# Antibody Fv variants against a DUF3253 domain-containing protein

Target, a DUF3253 domain-containing protein from leotiomyceta: MEEPRDILYSHLSNLLNTREYPKTICPSEVARALSRSDLDLLHAESWRDTMPSIRELVWAMRDAGEVEILQKGEVLENDVGLEQIKGPIRARKTQP

Starting Fv, heavy (HC) and light (LC) chains each numbered sequentially: VH: EVQLVQSGAEVKKPGESLKISCKASGYKFTAYLIGWVRQMPGKGLEWMGIISSGLGTTRYSPSFQGQVTISADKSISTAYLQWSSLKASDTAMYYCARLYILRMAFDYWGQGTLVTVSS VL: DIQMTQSPSSLSASVGDRVTITCQASQDIRKNLNWYQQKPGKAPKLLIYDASTLQTGVPSRFSGSGSGTDFTLTISSLQPEDIATYYCQQTKPFSPSTFGQGTKVEIK

Modelled complex:
């Protein structure tokens, strides 16, 4: 495995693909679905330890045009960065 | 060992369709993106577009939007570039390349597929 | 679209020379810039990503610098195997990616 966090991208992609638009996912759904062996590969004691990495991936996916990020039901503007946000977020796959 | 192996050179006539392939191995296909890059004879590199192998989303350069179709089949770890009707101006070398979402750089490249379109 | 302009278009230098290639973006791209090397008849190879981060396996004589609109690739001591065309690529979020036109490097 070239990048340990590639398992997070795969889990995110799978969940986003199965969630029917316009429904959203919470990033914690990905974290809570990780197996013990997944957590060991990520050097994580619990699923909560993976949340910063998952949030980073969600933002990278937005920047690449793969998802949109929502807070309080509204799609965040493209110029809103990860470090500007407080509180829970949701994501969903972009539509063609 | 990461490898991207592209289908062989093509000689086509204007108006014909074409689908070229890029088979990936040595890494988790669904954890990366594949991009396509055109290089016209004697010219520089042109970014055509990308596909998420896992998510299935695509994004195209405006110059190529509607001109080509990028697709992938994750069951055989293969990405595709496709034309419905080739033009002589499509004559070029076409590269596929792997891209990691957190890095946004093409770290591994295929060997290229030469497409020649002439009457 | 973001235009990337490389300078010079070509250069000729001796083995051991310090070589500098510049790339200018038409708008602020922060550090979203990569450098590639393409040897004659071969596919491109990633040298540098995020403006200054050296890709694994790339010799330390290669370095990148800059942010915003002005970027530089430096080869501290040119070697015979560095004959190639070098391309910058911008990867600014929400914009189509673009390459510079290339800089051909030759040995005198």
């Amino acid at each position: 495995m070239e990048e340990p966090r590639d398992i997070l991208y795969s889990h995110l992609s799978n969940l986003l693909n199965t969630r029917e638009y316009p429904k959203t996912i919470c990033p914690s759904e990905v974290a809570r679905a990780l197996s013990r062996s997944d957590l060991d590969l990520l050097h994580a004691e619990s699923w909560r330890d993976t949340m910063p990495s998952i949030r980073e991936l969600v933002w990278a996916m937005r920047d690449a045009g793969e998802v949109e990020i929502l807070q309080k039901g509204e799609v965040l503007e493209n110029d809103v960065g990860l470090e500007q946000i407080k509180g829970p977020i949701r994501a969903r796959k972009t539509q063609p | 060992e990461v490898q991207l192996v592209q289908s062989g050179a093509e000689v086509k006539k204007p108006g014909e369709s074409l689908k070229i392939s890029c088979k990936a191995s040595g890494y988790k296909f669904t954890a990366y993106l594949i991009g396509w890059v055109r290089q016209m004879p004697g010219k520089g590199l042109e970014w055509m577009g990308i596909i998420s192998s896992g998510l299935g989303t695509t994004r195209y350069s405006p110059s190529f939007q509607g001109q080509v179709t990028i697709s992938a089949d994750k069951s055989i770890s293969t990405a595709y570039l496709q034309w419905s009707s080739l033009k002589a101006s499509d004559t070029a070398m076409y590269y596929c390349a792997r891209l990691y979402i957190l890095r946004m750089a093409f770290d591994y490249w295929g060997q290229g597929t030469l497409v020649t379109v002439s009457s | 679209d973001i235009q990337m302009t490389q300078s010079p278009s070509s250069l000729s230098a001796s083995v051991g020379d310090r070589v500098t290639i510049t790339c200018q973006a038409s708008q602020d791209i922060r550090k979203n810039l990569n450098w590639y090397q393409q040897k004659p008849g071969k596919a491109p190879k990633l040298l540098i990503y995020d403006a200054s981060t050296l890709q694994t396996g790339v010799p330390s004589r290669f370095s990148g610098s800059g942010s915003g609109t002005d970027f530089t690739l430096t080869i501290s001591s040119l070697q015979p195997e560095d004959i190639a065309t070098y391309y910058c690529q911008q990867t600014k979020p929400f914009s189509p990616s673009t390459f510079g036109q290339g800089t051909k490097v030759e040995i005198k």

All structures and binding outcomes here are computed predictions, not measurements.

## Mutant 1

Q: In CDR-H2, HC L55 lies against target S13, L16, M61, E66 and K93. Is HC L55F worth making?

A: Probably, yes: a gain in binding is predicted, and this becomes the running best. Phenylalanine keeps those neighbours and reaches target N17, though a backbone hydrogen bond to K93 goes. The larger ring likely fills this partly hydrophobic site better.

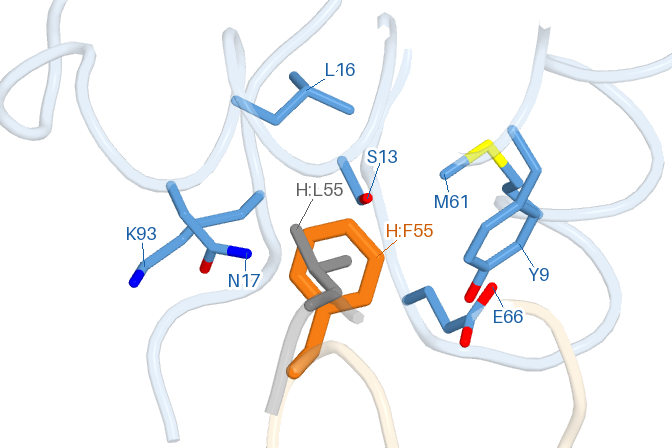
HC L55F (old side chain gray, new orange) amid target S13, L16, N17, M61, E66 and K93 (blue). Only one of the repeated predictions is pictured each time, with dashes for its possible hydrogen bonds; the text follows the consensus of the predictions, so the two can differ.

## Mutant 2

Q: HC Y32 hydrogen-bonds to target D6 and HC G54 to N17; HC L33 grazes Y9, and LC F94 contacts R62 and N78. Can HC Y32E + L33F + G54K + LC F94V be regarded as beneficial?

A: No, it is predicted to be very detrimental, and no reliable complex emerges. Glutamate may repel target D6, but that change is not isolated.

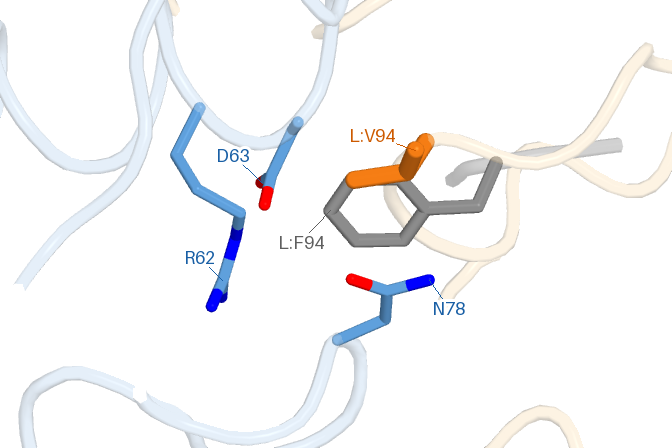
LC F94V with target R62, D63 and N78.

## Mutant 3

Q: HC Y32 and S52 hydrogen-bond to target D6 and E66 respectively, HC F55 covers L16 and M61, and HC I101 meets Y9 and A60. Is HC Y32G + S52Q + F55L + I101F neutral for binding?

A: No, predicted binding drops sharply, and the binder's placement is uncertain. Disturbing all the heavy-chain loops together may be too much.

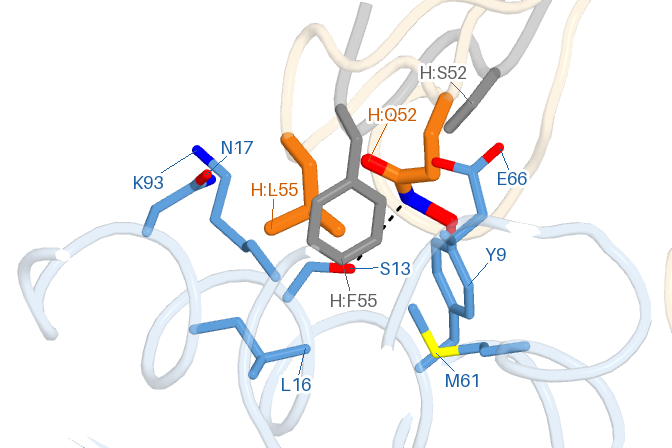
HC F55L and S52Q near target Y9, L16, M61 and E66.

## Mutant 4

Q: HC F55 covers target L16 and M61; in CDR-H3, HC Y100 brushes R5, HC M104 touches A64 and HC F106 has no lasting contact. Does HC F55L + Y100I + M104L + F106L hold on any differently?

A: Yes, it is expected to lose much of its hold. Without a dependable model, contacts cannot explain why.

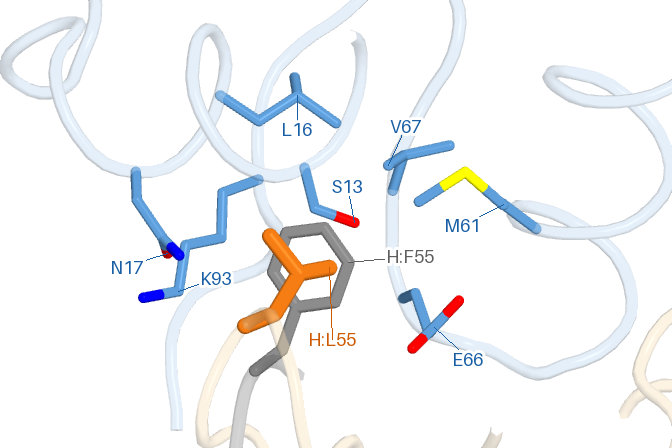
HC F55L with target S13, L16, N17 and M61.

## Mutant 5

Q: HC I101 rests on target Y9, L57, A60, M61 and A64. What happens to affinity with HC I101R?

A: Predicted affinity falls. Arginine gains a hydrogen bond to target Y9 and a salt bridge with E66, but leaves L57 and A64, while HC A31 and Y32 lose D6. This largely nonpolar patch between helices probably prefers a compact hydrophobic residue.

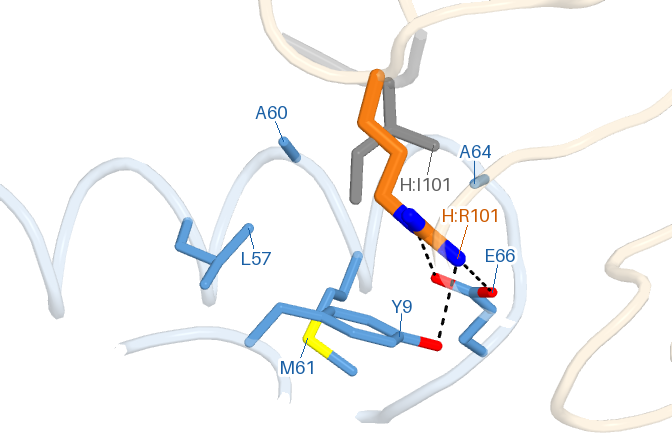
HC I101R among target Y9, L57, A60, M61, A64 and E66.

## Mutant 6

Q: HC G54 bonds to target N17, HC F55 covers L16 and M61, HC T57 skims G65, and HC L102 meets R5, E56 and L57. What does HC G54S + F55Y + T57D + L102I do to the interaction?

A: It is predicted to loosen it greatly, leaving no trustworthy arrangement. Aspartate near target E66 is one possible cause.

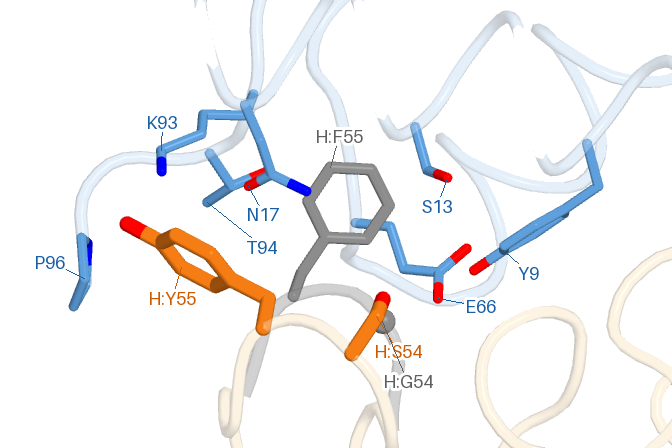
HC F55Y and G54S, overlaid on the running best's pose, with target S13, N17, E66 and K93.

## Mutant 7

Q: HC L33 grazes target Y9, A64 and E66, and HC I101 occupies the patch around A60. Is HC L33G + I101S worth trying?

A: Probably not; binding is predicted to fall steeply. The binder docks differently, with HC G33 and S101 making backbone hydrogen bonds to target N14 and N17 respectively. Losing hydrophobic bulk likely unseats it.

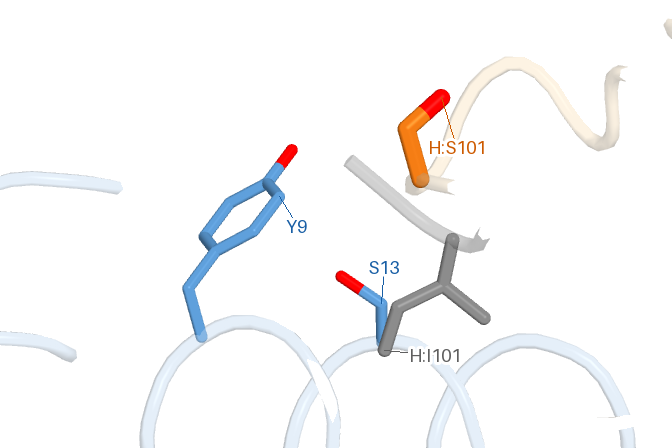
HC I101S with target Y9 and S13, the running best overlaid on the mutant's pose.

## Mutant 8

Q: HC A31 touches target D6 and Y9, HC S52 bonds to E66, HC F55 covers L16 and M61, and HC Y100 brushes R5. Would HC A31L + S52D + F55L + Y100R benefit target engagement?

A: No, the predicted effect is strongly detrimental, with no credible docking. Aspartate facing target E66 is a plausible but unproven culprit.

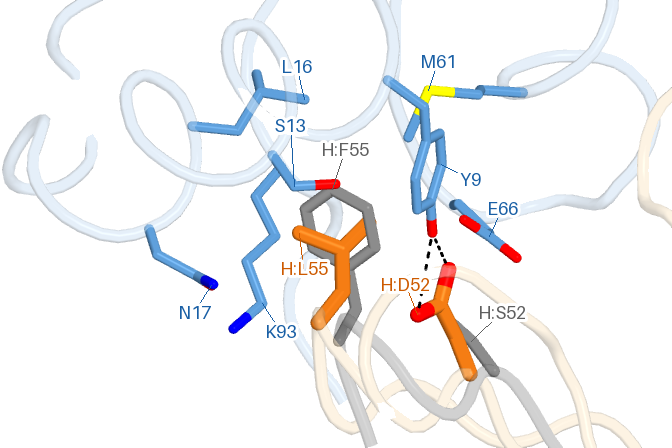
HC F55L and S52D near target L16, M61 and E66.

## Mutant 9

Q: HC T30 and L33 lightly touch target Y9, HC F55 covers L16 and M61, and HC L102 meets R5, E56 and L57. Is HC T30A + L33Y + F55M + L102A a neutral change?

A: No, modelled binding is far weaker and the complex is unresolved. Lost packing at HC 55 and 102 may contribute.

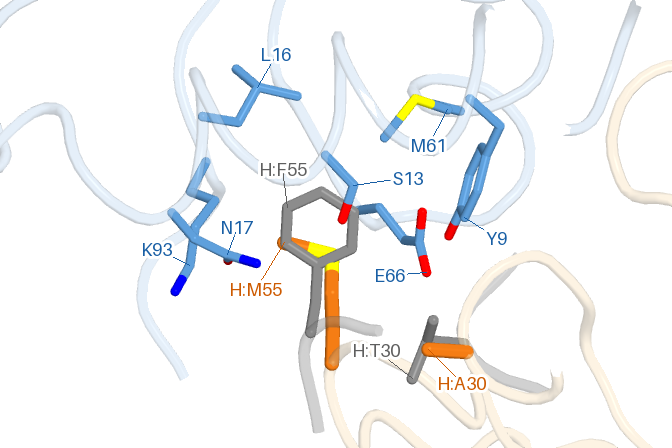
HC F55M and T30A with target Y9, S13, L16 and M61.

## Mutant 10

Q: HC A31 touches target D6 and Y9, HC Y100 brushes R5, HC I101 sits by A60 and HC M104 touches A64. If we swap in HC A31L + Y100R + I101V + M104K, does the hold change?

A: Yes, it is predicted to hold on better, becoming the running best. HC R100 forms salt bridges with target E2, E3 and D6, and HC K104 with D63. HC V101 retains Y9, A60 and M61, while HC L31 meets Y9 and S10. Charge complementarity likely helps, though no single change can be credited. Mutant 8 shares HC A31L + Y100R, so context matters.

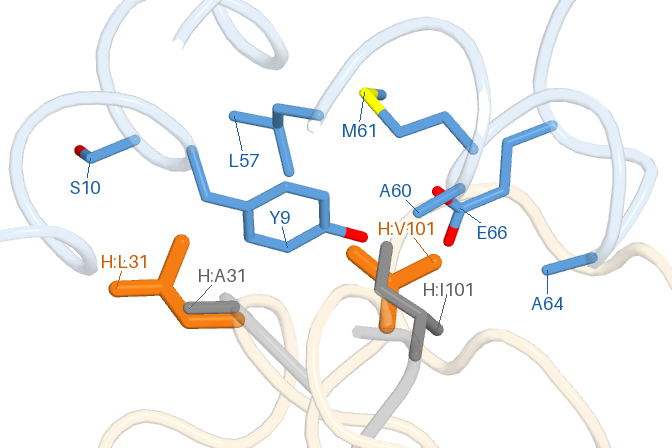
HC I101V and A31L with target Y9, S10, A60 and M61.

## Mutant 11

Q: HC G54 now only skims target N17, and HC F106 makes no lasting contact. How does affinity respond to HC G54A + F106L?

A: Predicted affinity rises, making this the running best. HC A54 restores the backbone hydrogen bond to target N17, while HC L106 stays off the target and HC L31 loses Y9. Alanine may steady CDR-H2, but leucine could also act indirectly.

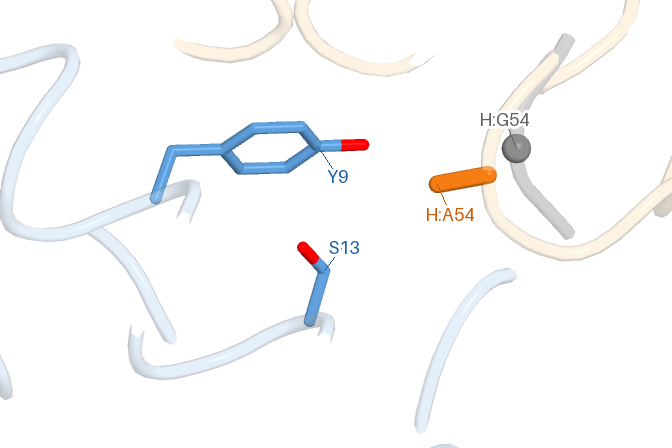
HC G54A with target Y9 and S13.

## Mutant 12

Q: HC T30 grazes target Y9, and HC L31 contacts M1 and S10. What does HC T30I + L31M do to the interaction?

A: Nothing notable is predicted, so the running best stands. HC I30 still only grazes Y9. HC M31 trades target M1 for D6 and Y9, while HC R98 loses its salt bridge with E2. Gains and losses may cancel.

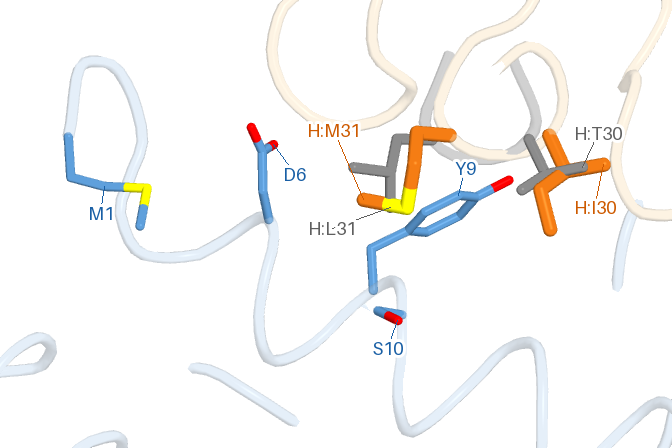
HC L31M and T30I beside target M1, D6, Y9 and S10.

## Mutant 13

Q: HC R59 hydrogen-bonds to the backbone of target R62 and D63 and leans on A64. Is HC R59E worthwhile?

A: Probably not; a large loss of binding is predicted, with no reliable placement. Glutamate cannot donate those bonds and is likely repelled by the carbonyls at this helix end and by target D63.

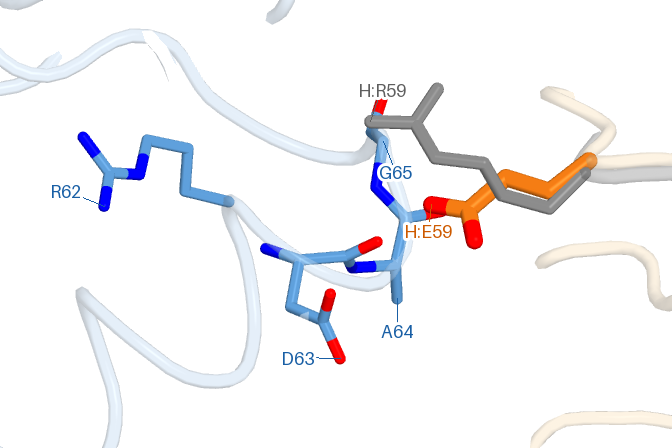
HC R59E, overlaid on the running best's pose, with target R62, D63, A64 and G65.

## Mutant 14

Q: HC F55 and V101 flank target M61, HC R100 pairs with E2, E3 and D6, and HC K104 with D63. Can HC F55L + R100N + V101I + K104L be considered beneficial?

A: No, it is computed to be highly detrimental. The binder shifts, and none of the changed residues keeps a stable contact. Removing the positive charges together with the ring probably costs it its anchors.

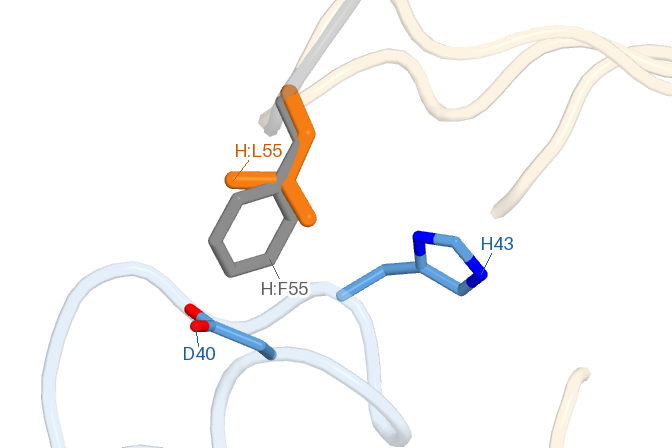
HC F55L with target D40 and H43, the running best overlaid on the mutant's pose.

## Mutant 15

Q: HC T57 rests on target G65 and hydrogen-bonds to its backbone. Is HC T57W neutral for binding?

A: No, predicted binding is much worse. Tryptophan leaves G65 for target T94, Q95 and P96. The ring seems too bulky for this turn, and its new packing apparently cannot replace the hydrogen bond.

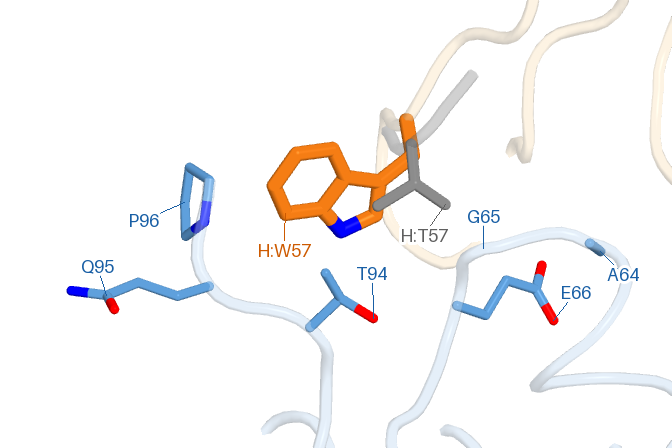
HC T57W with target G65, T94, Q95 and P96.

## What this target wants

The best design is mutant 11, carrying HC A31L + G54A + L55F + Y100R + I101V + M104K + F106L. It is predicted to bind far better than the starting Fv.

Final sequence: VH: EVQLVQSGAEVKKPGESLKISCKASGYKFTLYLIGWVRQMPGKGLEWMGIISSAFGTTRYSPSFQGQVTISADKSISTAYLQWSSLKASDTAMYYCARLRVLRKALDYWGQGTLVTVSS VL: DIQMTQSPSSLSASVGDRVTITCQASQDIRKNLNWYQQKPGKAPKLLIYDASTLQTGVPSRFSGSGSGTDFTLTISSLQPEDIATYYCQQTKPFSPSTFGQGTKVEIK

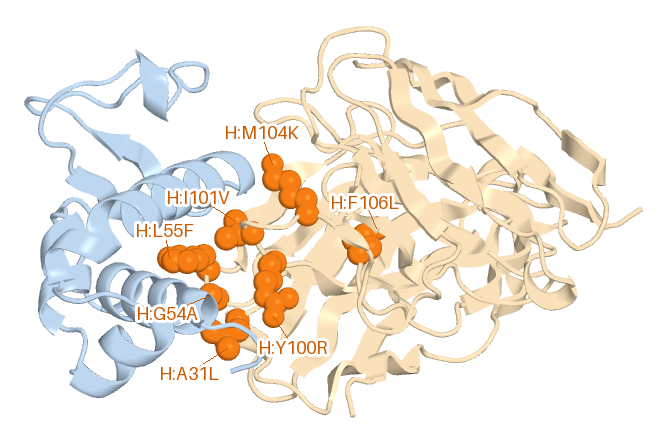
The final complex, with the target pale blue, the binder pale orange and changed side chains as orange spheres.

The predictions favor a heavy-chain interface with a hydrophobic centre: phenylalanine at HC 55 over target L16 and M61, a compact aliphatic residue at HC 101 against Y9, A60 and M61, and HC L102 beside L57. Around it they favor positive charge, with HC R98, R100 and R103 facing the target's acidic N-terminus and HC K104 facing D63.

They also favor keeping the hydrogen bonds from HC S52 to target E66, HC A54 to N17, HC T57 to G65, HC R59 to R62 and D63, and LC F94 to D63. HC 30 and 31 appear more tolerant.

The clearest things to avoid, each tested alone, are arginine at HC 101, glutamate at HC 59 and tryptophan at HC 57. Added acidic residues near this acidic surface look risky generally, and new contacts alone do not guarantee better predicted binding.